# Shaping a minibinder against a bacterial peptidase A2 domain protein

The starting design is a 92-residue minibinder that lays two helices against its target, a bacterial peptidase A2 domain-containing protein, with a strand alongside.

Target sequence: MGHIMSNIAIKGEKGEQTLTEILVDTGATYTVLSPEVVKEVGAMKASFTTDVELGDGRKVKAAVYLASASIDGREGPVIILSFEGAKEVIGVQTLESLGLKLDPTTGKLKATRPKGVAYFYNMSCSISKKL

Starting binder: EEEEEEEEEEEEEEEENGNTYKVTLKMSKEKAQIYAQLLRNLPKLLGETGKVEVYYTKDGYAKFKVEVDADDKELAELIKQVIKFMKKMAKQ

Folding the sequences together gives this model.
């Protein structure tokens, strides 16, 4: 089974950019994009950084951005980690936002929910008393 | 159609009380579910825990409640920034 690739459109305050052949990495919680991409689209920058451990064990500081992402007509918010020299990947948070998951048998993304269905509202019905 | 304008703009409110954040925004159920998941990911960025609750009104509003377990100023600021982002997205 080879690597899973996907196109993804990233939309910020300045515009939208479609990235092609981006690795889908289910080992990454958050999507990682280059500083050039987040600047070009005008993604909203958060006021803090977070540590990211690279595949070789080094830790770097990543800026955190917010934007809208789209894959196959599914749109949702994305948390983006960005740092110089980043290898771009699509992380699990983005897949969950878009209602997608990796299908390991086909090597393709598949839907976890239909478009336009409020499936997850049942998980939030705990607004009533807790504990 | 005059009846719908009654409280829509007033329902776009936010409230902060200690470690609890509330915001009411006009958005579809699908969009609100997606943003609830976004909010649930925020404590994880800082290694913290919290809860996110959302429910929907018939009038097309989503009411979000975010509770964080830690008194963490960075997380509080992140939540406020994400709510600001959500307000922008709700108007698109």
């Amino acid at each position: 089974m080879g690597h899973i690739m996907s196109n993804i459109a990233i939309k910020g305050e300045k515009g939208e950019q479609t990235l092609t052949e981006i690795l889908v990495d289910t080992g990454a919680t958050y999507t990682v994009l280059s500083p050039e991409v987040v600047k070009e689209v005008g993604a909203m920058k958060a006021s803090f950084t977070t540590d990211v451990e690279l595949g070789d064990g080094r830790k770097v500081k990543a800026a955190v951005y917010l934007a809208s992402a789209s894959i196959d007509g599914r749109e949702g918010p994305v948390i983006i980690l960005s740092f110089e020299g980043a290898k771009e990947v699509i992380g699990v948070q983005t897949l969950e936002s878009l209602g997608l998951k990796l299908d390991p048998t086909t090597g393709k993304l598949k839907a976890t929910r239909p478009k336009g269905v409020a499936y997850f509202y049942n998980m939030s019905c705990s607004i009533s008393k807790k504990l | 159609e005059e009846e719908e304008e009654e409280e829509e703009e007033e329902e776009e409110e936010e409230e902060e009380n200690g470690n609890t954040y509330k915001v009411t925004l006009k958005m579809s159920k699908e969009k609100a579910q997606i943003y609830a998941q976004l909010l649930r990911n925020l404590p994880k960025l800082l290694g913290e825990t919290g809860k996110v609750e959302v429910y929907y009104t018939k009038d097309g509003y989503a009411k979000f409640k975010v509770e964080v377990d830690a008194d963490d100023k960075e997380l509080a600021e992140l939540i406020k920034q994400v709510i600001k982002f959500m307000k922008k997205m709700a108007k698109q």

Binder helix 1 runs across target P77, I79, Y30 and F48, and hydrogen bonds to the backbone of the target loop around A118. Helix 2 covers target M44, F48 and L66, while strand 3 touches target S126. Every structure and every effect on binding described here is computed, not measured. Each variant is compared with the parent, meaning the best design up to that point.

## Helix 1 and strand 3

I34Q is predicted to boost binding. The isoleucine in helix 1 rests on target P77 and R113. Glutamine keeps the P77 contact and adds hydrogen bonds to the backbone of target E75 and S97, which suggests that this spot suits a side chain with a polar tip. The binder also shifts, with its E30 forming a salt bridge to target R113 and its A32 meeting target F120. This variant becomes the parent.

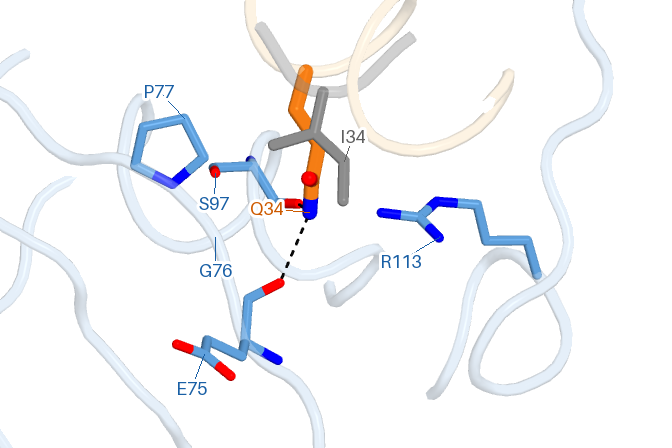
I34Q, with the old side chain in gray, the new one in orange, and target E75, P77, S97 and R113 in blue. Here and below, any dashes link polar atoms that lie close in one sampled model; a bond that most other predictions lack is treated as absent in the text.

Y55E is predicted to be tolerated, with no real gain, so the parent stays. Tyrosine and glutamate both lie against target N122 from strand 3, a contact that apparently needs no ring.

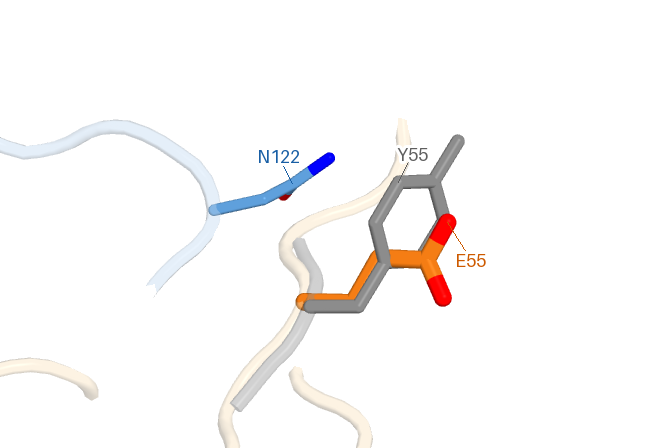
Y55E beside target N122.

With L38F, predicted affinity decreases. Leucine sits in helix 1 over target P77, V78 and I79, and phenylalanine reaches L66 as well. However, the salt bridge from binder E30 to target R113 disappears. The larger, rigid ring may nudge the helix out of its preferred position.

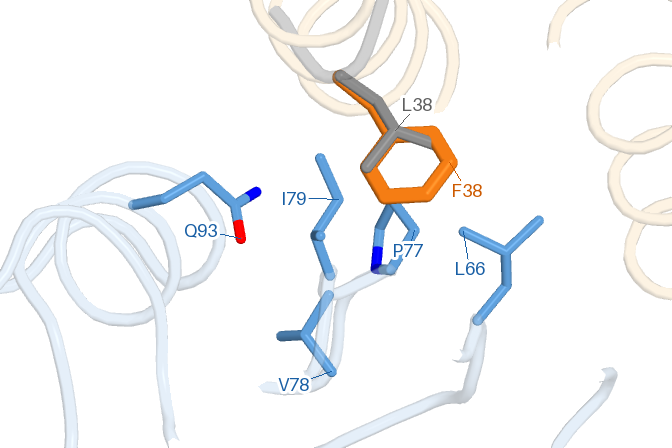
L38F with target L66, P77, V78 and I79.

Y56V leaves predicted affinity about level and is not kept. This strand 3 position gives up its contact with target F120, but retains its backbone hydrogen bond to target N122 and adds one to the backbone of Y121. Valine favors strands, and better pairing may offset the missing ring.

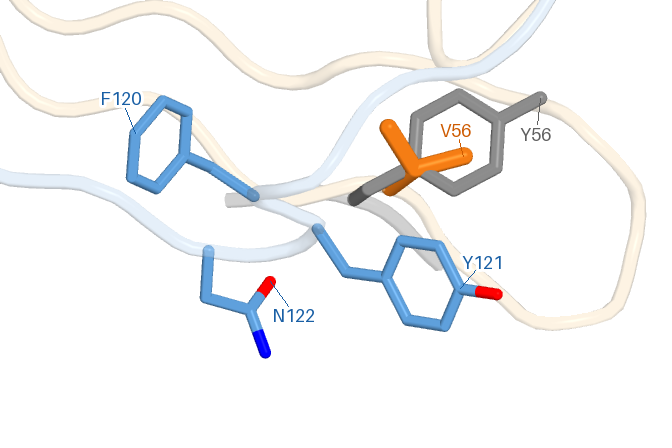
Y56V with target F120, Y121 and N122.

A32L is predicted to destabilize the complex. Alanine in helix 1 fits against target F120, whereas leucine loses that contact and only grazes target M123. Binder Q33 also comes away from F120, and the E30 salt bridge is lost. There seems to be little room for a larger side chain here.

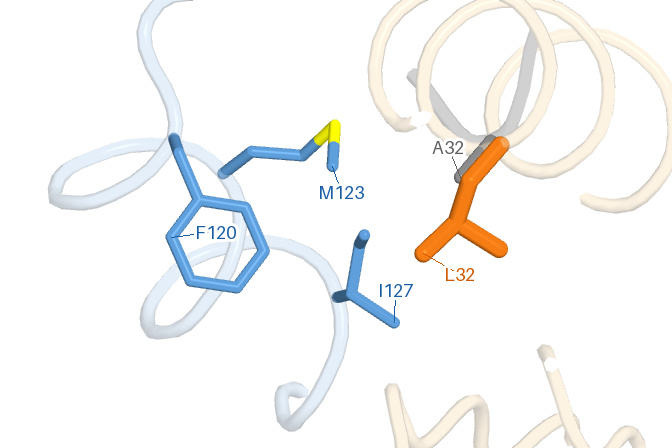
A32L near target F120 and M123.

Y55F makes no appreciable difference to predicted binding, and the parent keeps tyrosine. Phenylalanine meets target N122 just as tyrosine does, so the hydroxyl looks dispensable.

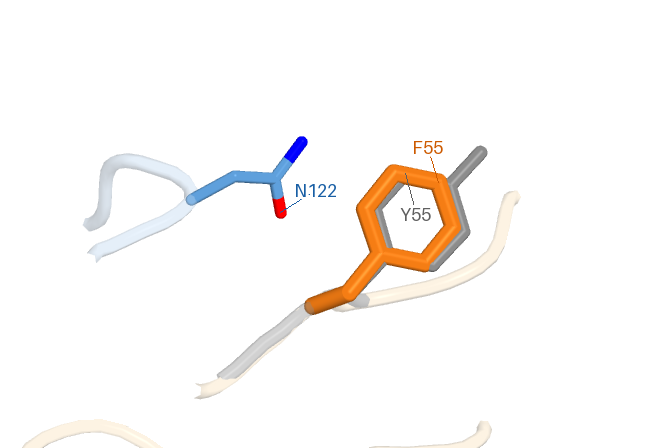
Y55F beside target N122.

## The patch around target F48

L45M is predicted to stabilize the complex. Leucine, near the end of helix 1, contacts target Y30, F48 and V64. Methionine keeps all three and adds I79, although a backbone hydrogen bond to target T50 is lost. Its longer, flexible chain probably follows this hydrophobic surface more closely. Nearby, binder N41 gains contact with target I79 and now bonds to Y30 through its side chain. L45M joins I34Q in the parent.

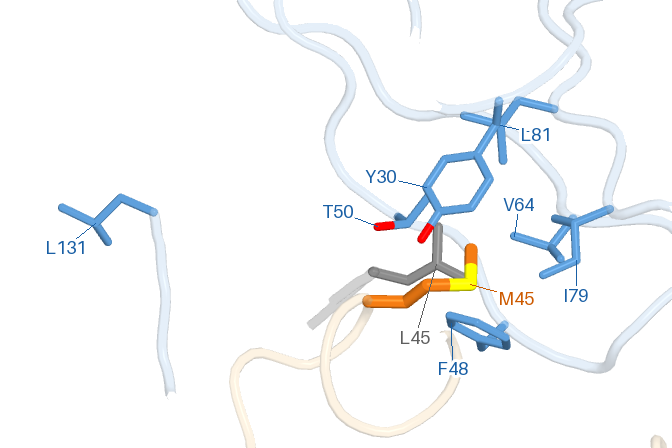
L45M among target Y30, F48, V64 and I79.

L78K is predicted to diminish binding. Both side chains reach target F48 from helix 2, but with lysine, binder M45 loses F48 and binder V82 loses target L66. A charge at the edge of this hydrophobic cluster likely disturbs its neighbors' packing.

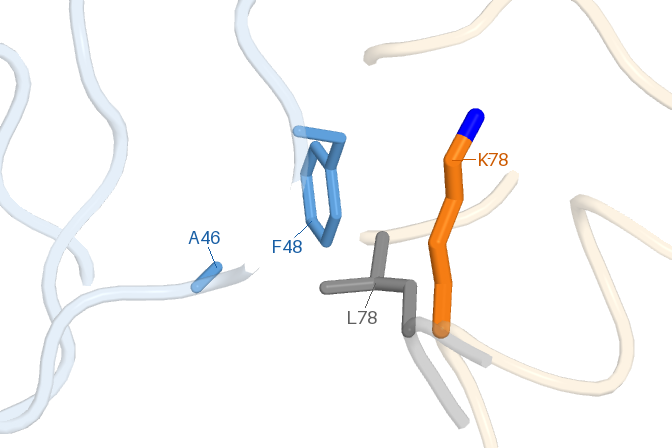
L78K with target A46 and F48.

## Strand 3, the adjoining loop and the helix faces

Predicted affinity holds steady with E53N, which is not adopted. Glutamate and asparagine each touch and hydrogen bond to target S124, so this strand 3 position does not appear to need a charge.

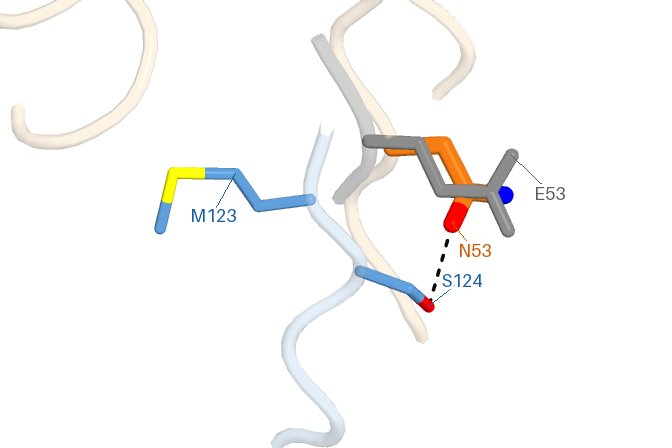
E53N with target M123 and S124.

K44Y+T49Q+Y56T is predicted to be damaging. At the end of helix 1, lysine's contact with target I127 gives way to a tyrosine that only brushes target Y30. In the binder's loop, threonine lies along target I127, S128 and K129, while glutamine finds no lasting partner. Threonine at binder position 56 touches target F120 but lacks the backbone bond to N122. All three lose something along the target's C-terminal stretch, so none can be singled out.

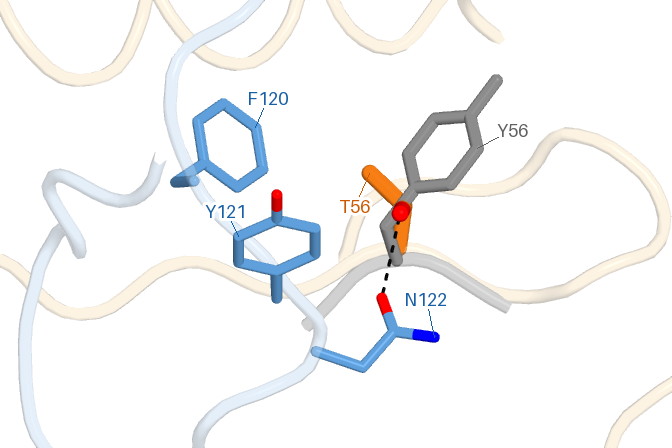
Y56T with target F120, Y121 and N122.

E53A+L78V+Q81Y is predicted to be neutral overall, leaving the parent unchanged. Alanine still touches target S124, without the hydrogen bond, and valine still meets target F48. In helix 2, tyrosine trades glutamine's hydrogen bonds to target S47 for bonds to the backbone of target M44 and L66, and covers more surface. Meanwhile, binder N41 loses target Y30 and I79. Gains and losses may be cancelling.

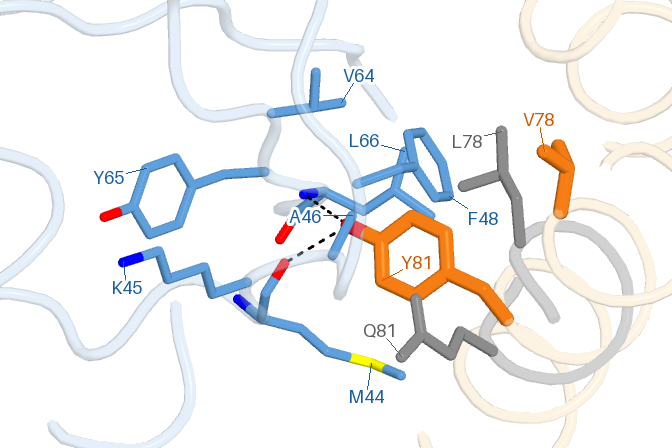
Q81Y and L78V with target M44, A46, F48 and L66.

For N41Q+E53Q+K84E, predicted affinity increases. The longer Q41 in helix 1 preserves the hydrogen bond to target Y30 and the contact with I79, and extends to Q93. Binder Q53 stays against target S124 without its hydrogen bond, and E84 touches target M44 as lysine did. A salt bridge also appears between binder E48 and target K129. The added reach of Q41 is a plausible contributor, but no variant tests it alone. All three substitutions pass into the parent.

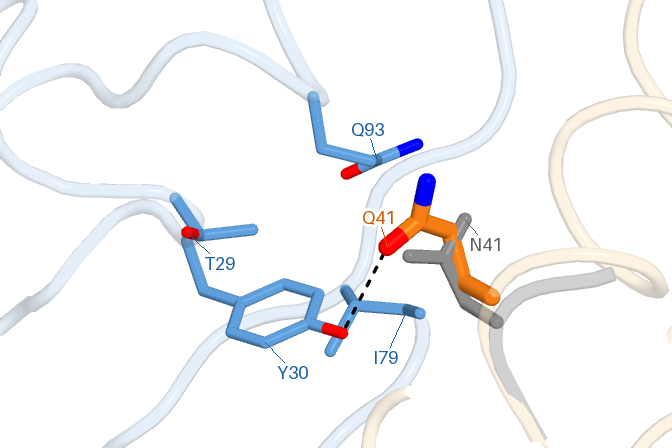
N41Q with target Y30, I79 and Q93.

## The binder's loop and its flanking contacts

T49D is predicted to diminish binding sharply. Threonine rests on target S128 and K129, but aspartate holds no stable contact, despite the nearby lysine. The losses spread to helix 1, including the salt bridge from binder K31 to target E75 and the hydrogen bond from binder Q37 to target Q93. Since glutamine also failed to settle here, threonine's compact, branched shape may be what seats this loop.

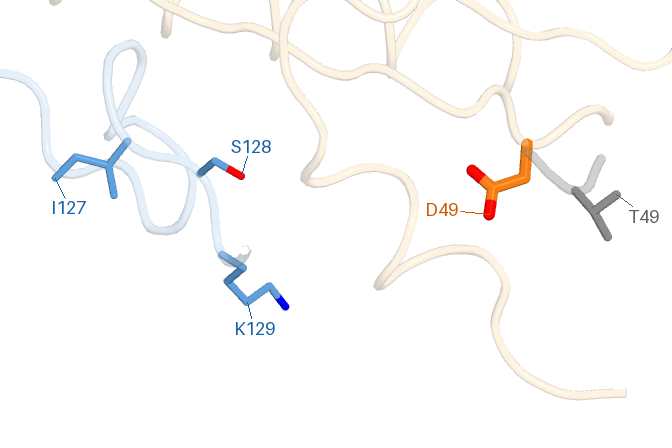
T49D with target I127, S128 and K129.

Y35M+L38Y+E48Q is predicted to be severely damaging. In the parent, binder Y35 covers target P77, L38 contacts target L66 and I79, and E48 pairs with target K129. The variant has no reliable modelled placement, so its new contacts cannot be read. The earlier L38F result makes the ring at position 38 a suspect, though either other substitution could contribute.

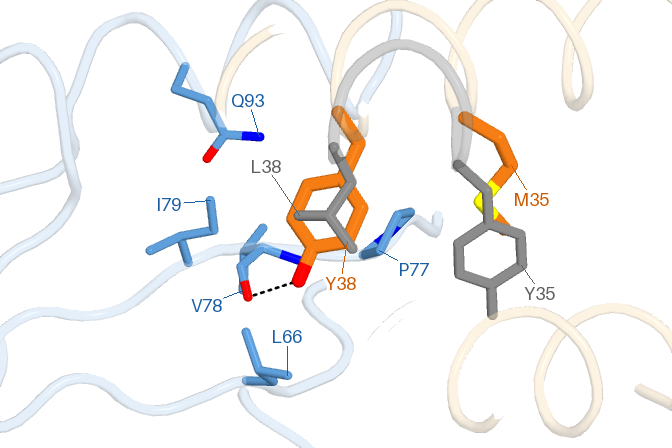
L38Y and Y35M with target L66, P77, V78 and I79.

K88I has essentially no effect on predicted affinity and is set aside. Lysine, late in helix 2, forms a salt bridge with target E13, while isoleucine only skims target E13 and M44. That peripheral charge pair is probably worth little, as is common for exposed salt bridges.

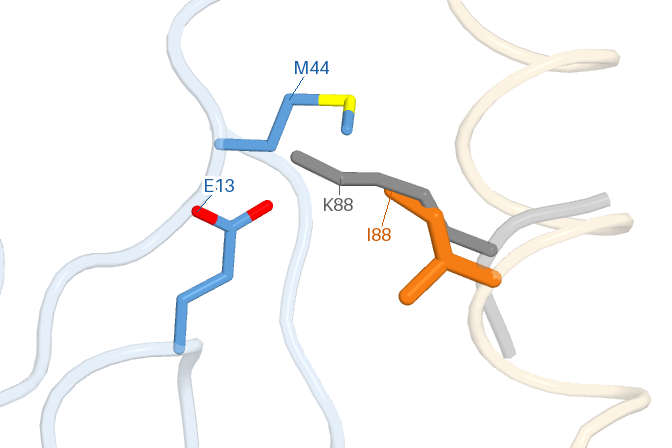
K88I near target E13 and M44.

Q53N is predicted to be tolerated without being advantageous, so glutamine remains. Asparagine restores the hydrogen bond to target S124, while the salt bridge from binder E48 to target K129 drops out. Again, position 53 seems to have little influence.

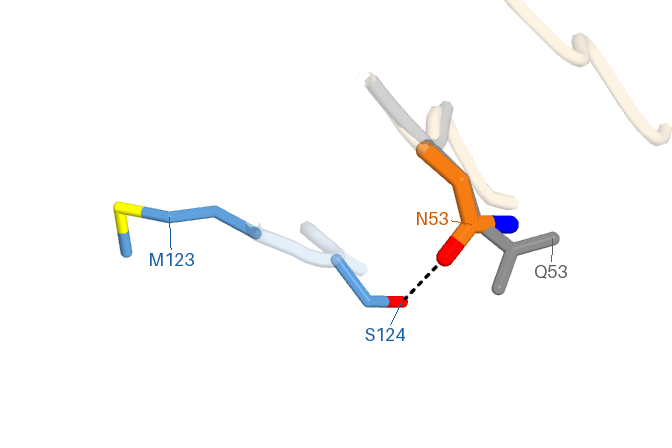
Q53N with target M123 and S124.

With Y56L, predicted affinity decreases. Leucine keeps the contact with target F120 and adds I127, but loses the backbone hydrogen bond to N122, and helix 1 gives up contacts with target E75, Q93 and F120. Valine preserved the N122 bond and was tolerated, so the position of the strand's backbone may matter more here than side-chain packing.

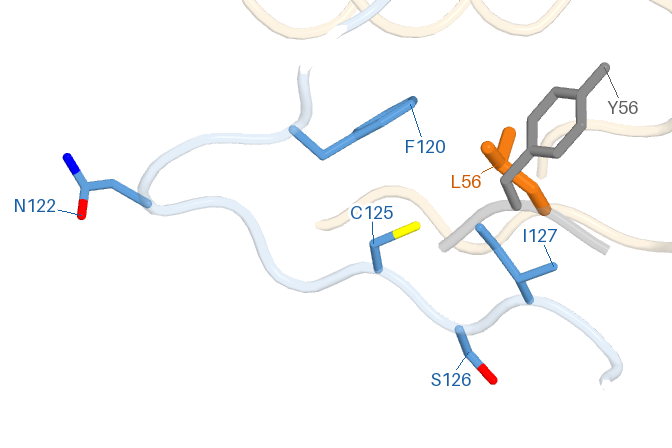
Y56L with target F120, N122 and I127.

## The assembled interface

The best design is I34Q+N41Q+L45M+E53Q+K84E. Its predicted binding is far better than that of the starting design, and its interface is modelled with confidence.

Final binder: EEEEEEEEEEEEEEEENGNTYKVTLKMSKEKAQQYAQLLRQLPKMLGETGKVQVYYTKDGYAKFKVEVDADDKELAELIKQVIEFMKKMAKQ

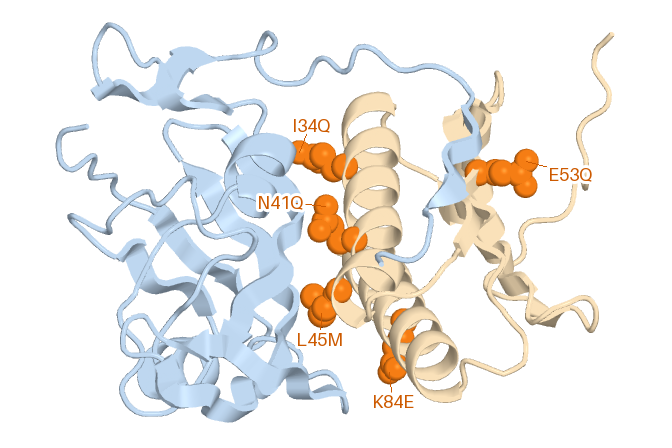
The final complex, with the target in pale blue, the binder in pale orange, and side chains that differ from the start as orange spheres.

## What this target wants from a binder

The predictions favor a hydrophobic center with moderately sized side chains. That means leucine at binder position 38 over target L66 and I79, methionine at 45 against target Y30, F48, V64 and I79, and a nonpolar residue at 78 beside target F48. Around this center, they favor glutamine at 34 to reach the backbone of target E75 and S97. Glutamine at 41 also fits, though its support comes from a combined variant.

Along the target's C-terminal stretch, the predictions favor a small residue at binder position 32, threonine at 49, and a residue at 56, such as tyrosine or valine, that preserves the backbone bond to target N122. Binder G50, V52 and V54 pair backbone to backbone with this stretch in the final model. Binder positions 53, 55 and 88 look permissive.

The changes to avoid, by these predictions, are extra bulk at binder position 32, an aromatic ring at 38, lysine at 78, leucine at 56 and especially aspartate at 49.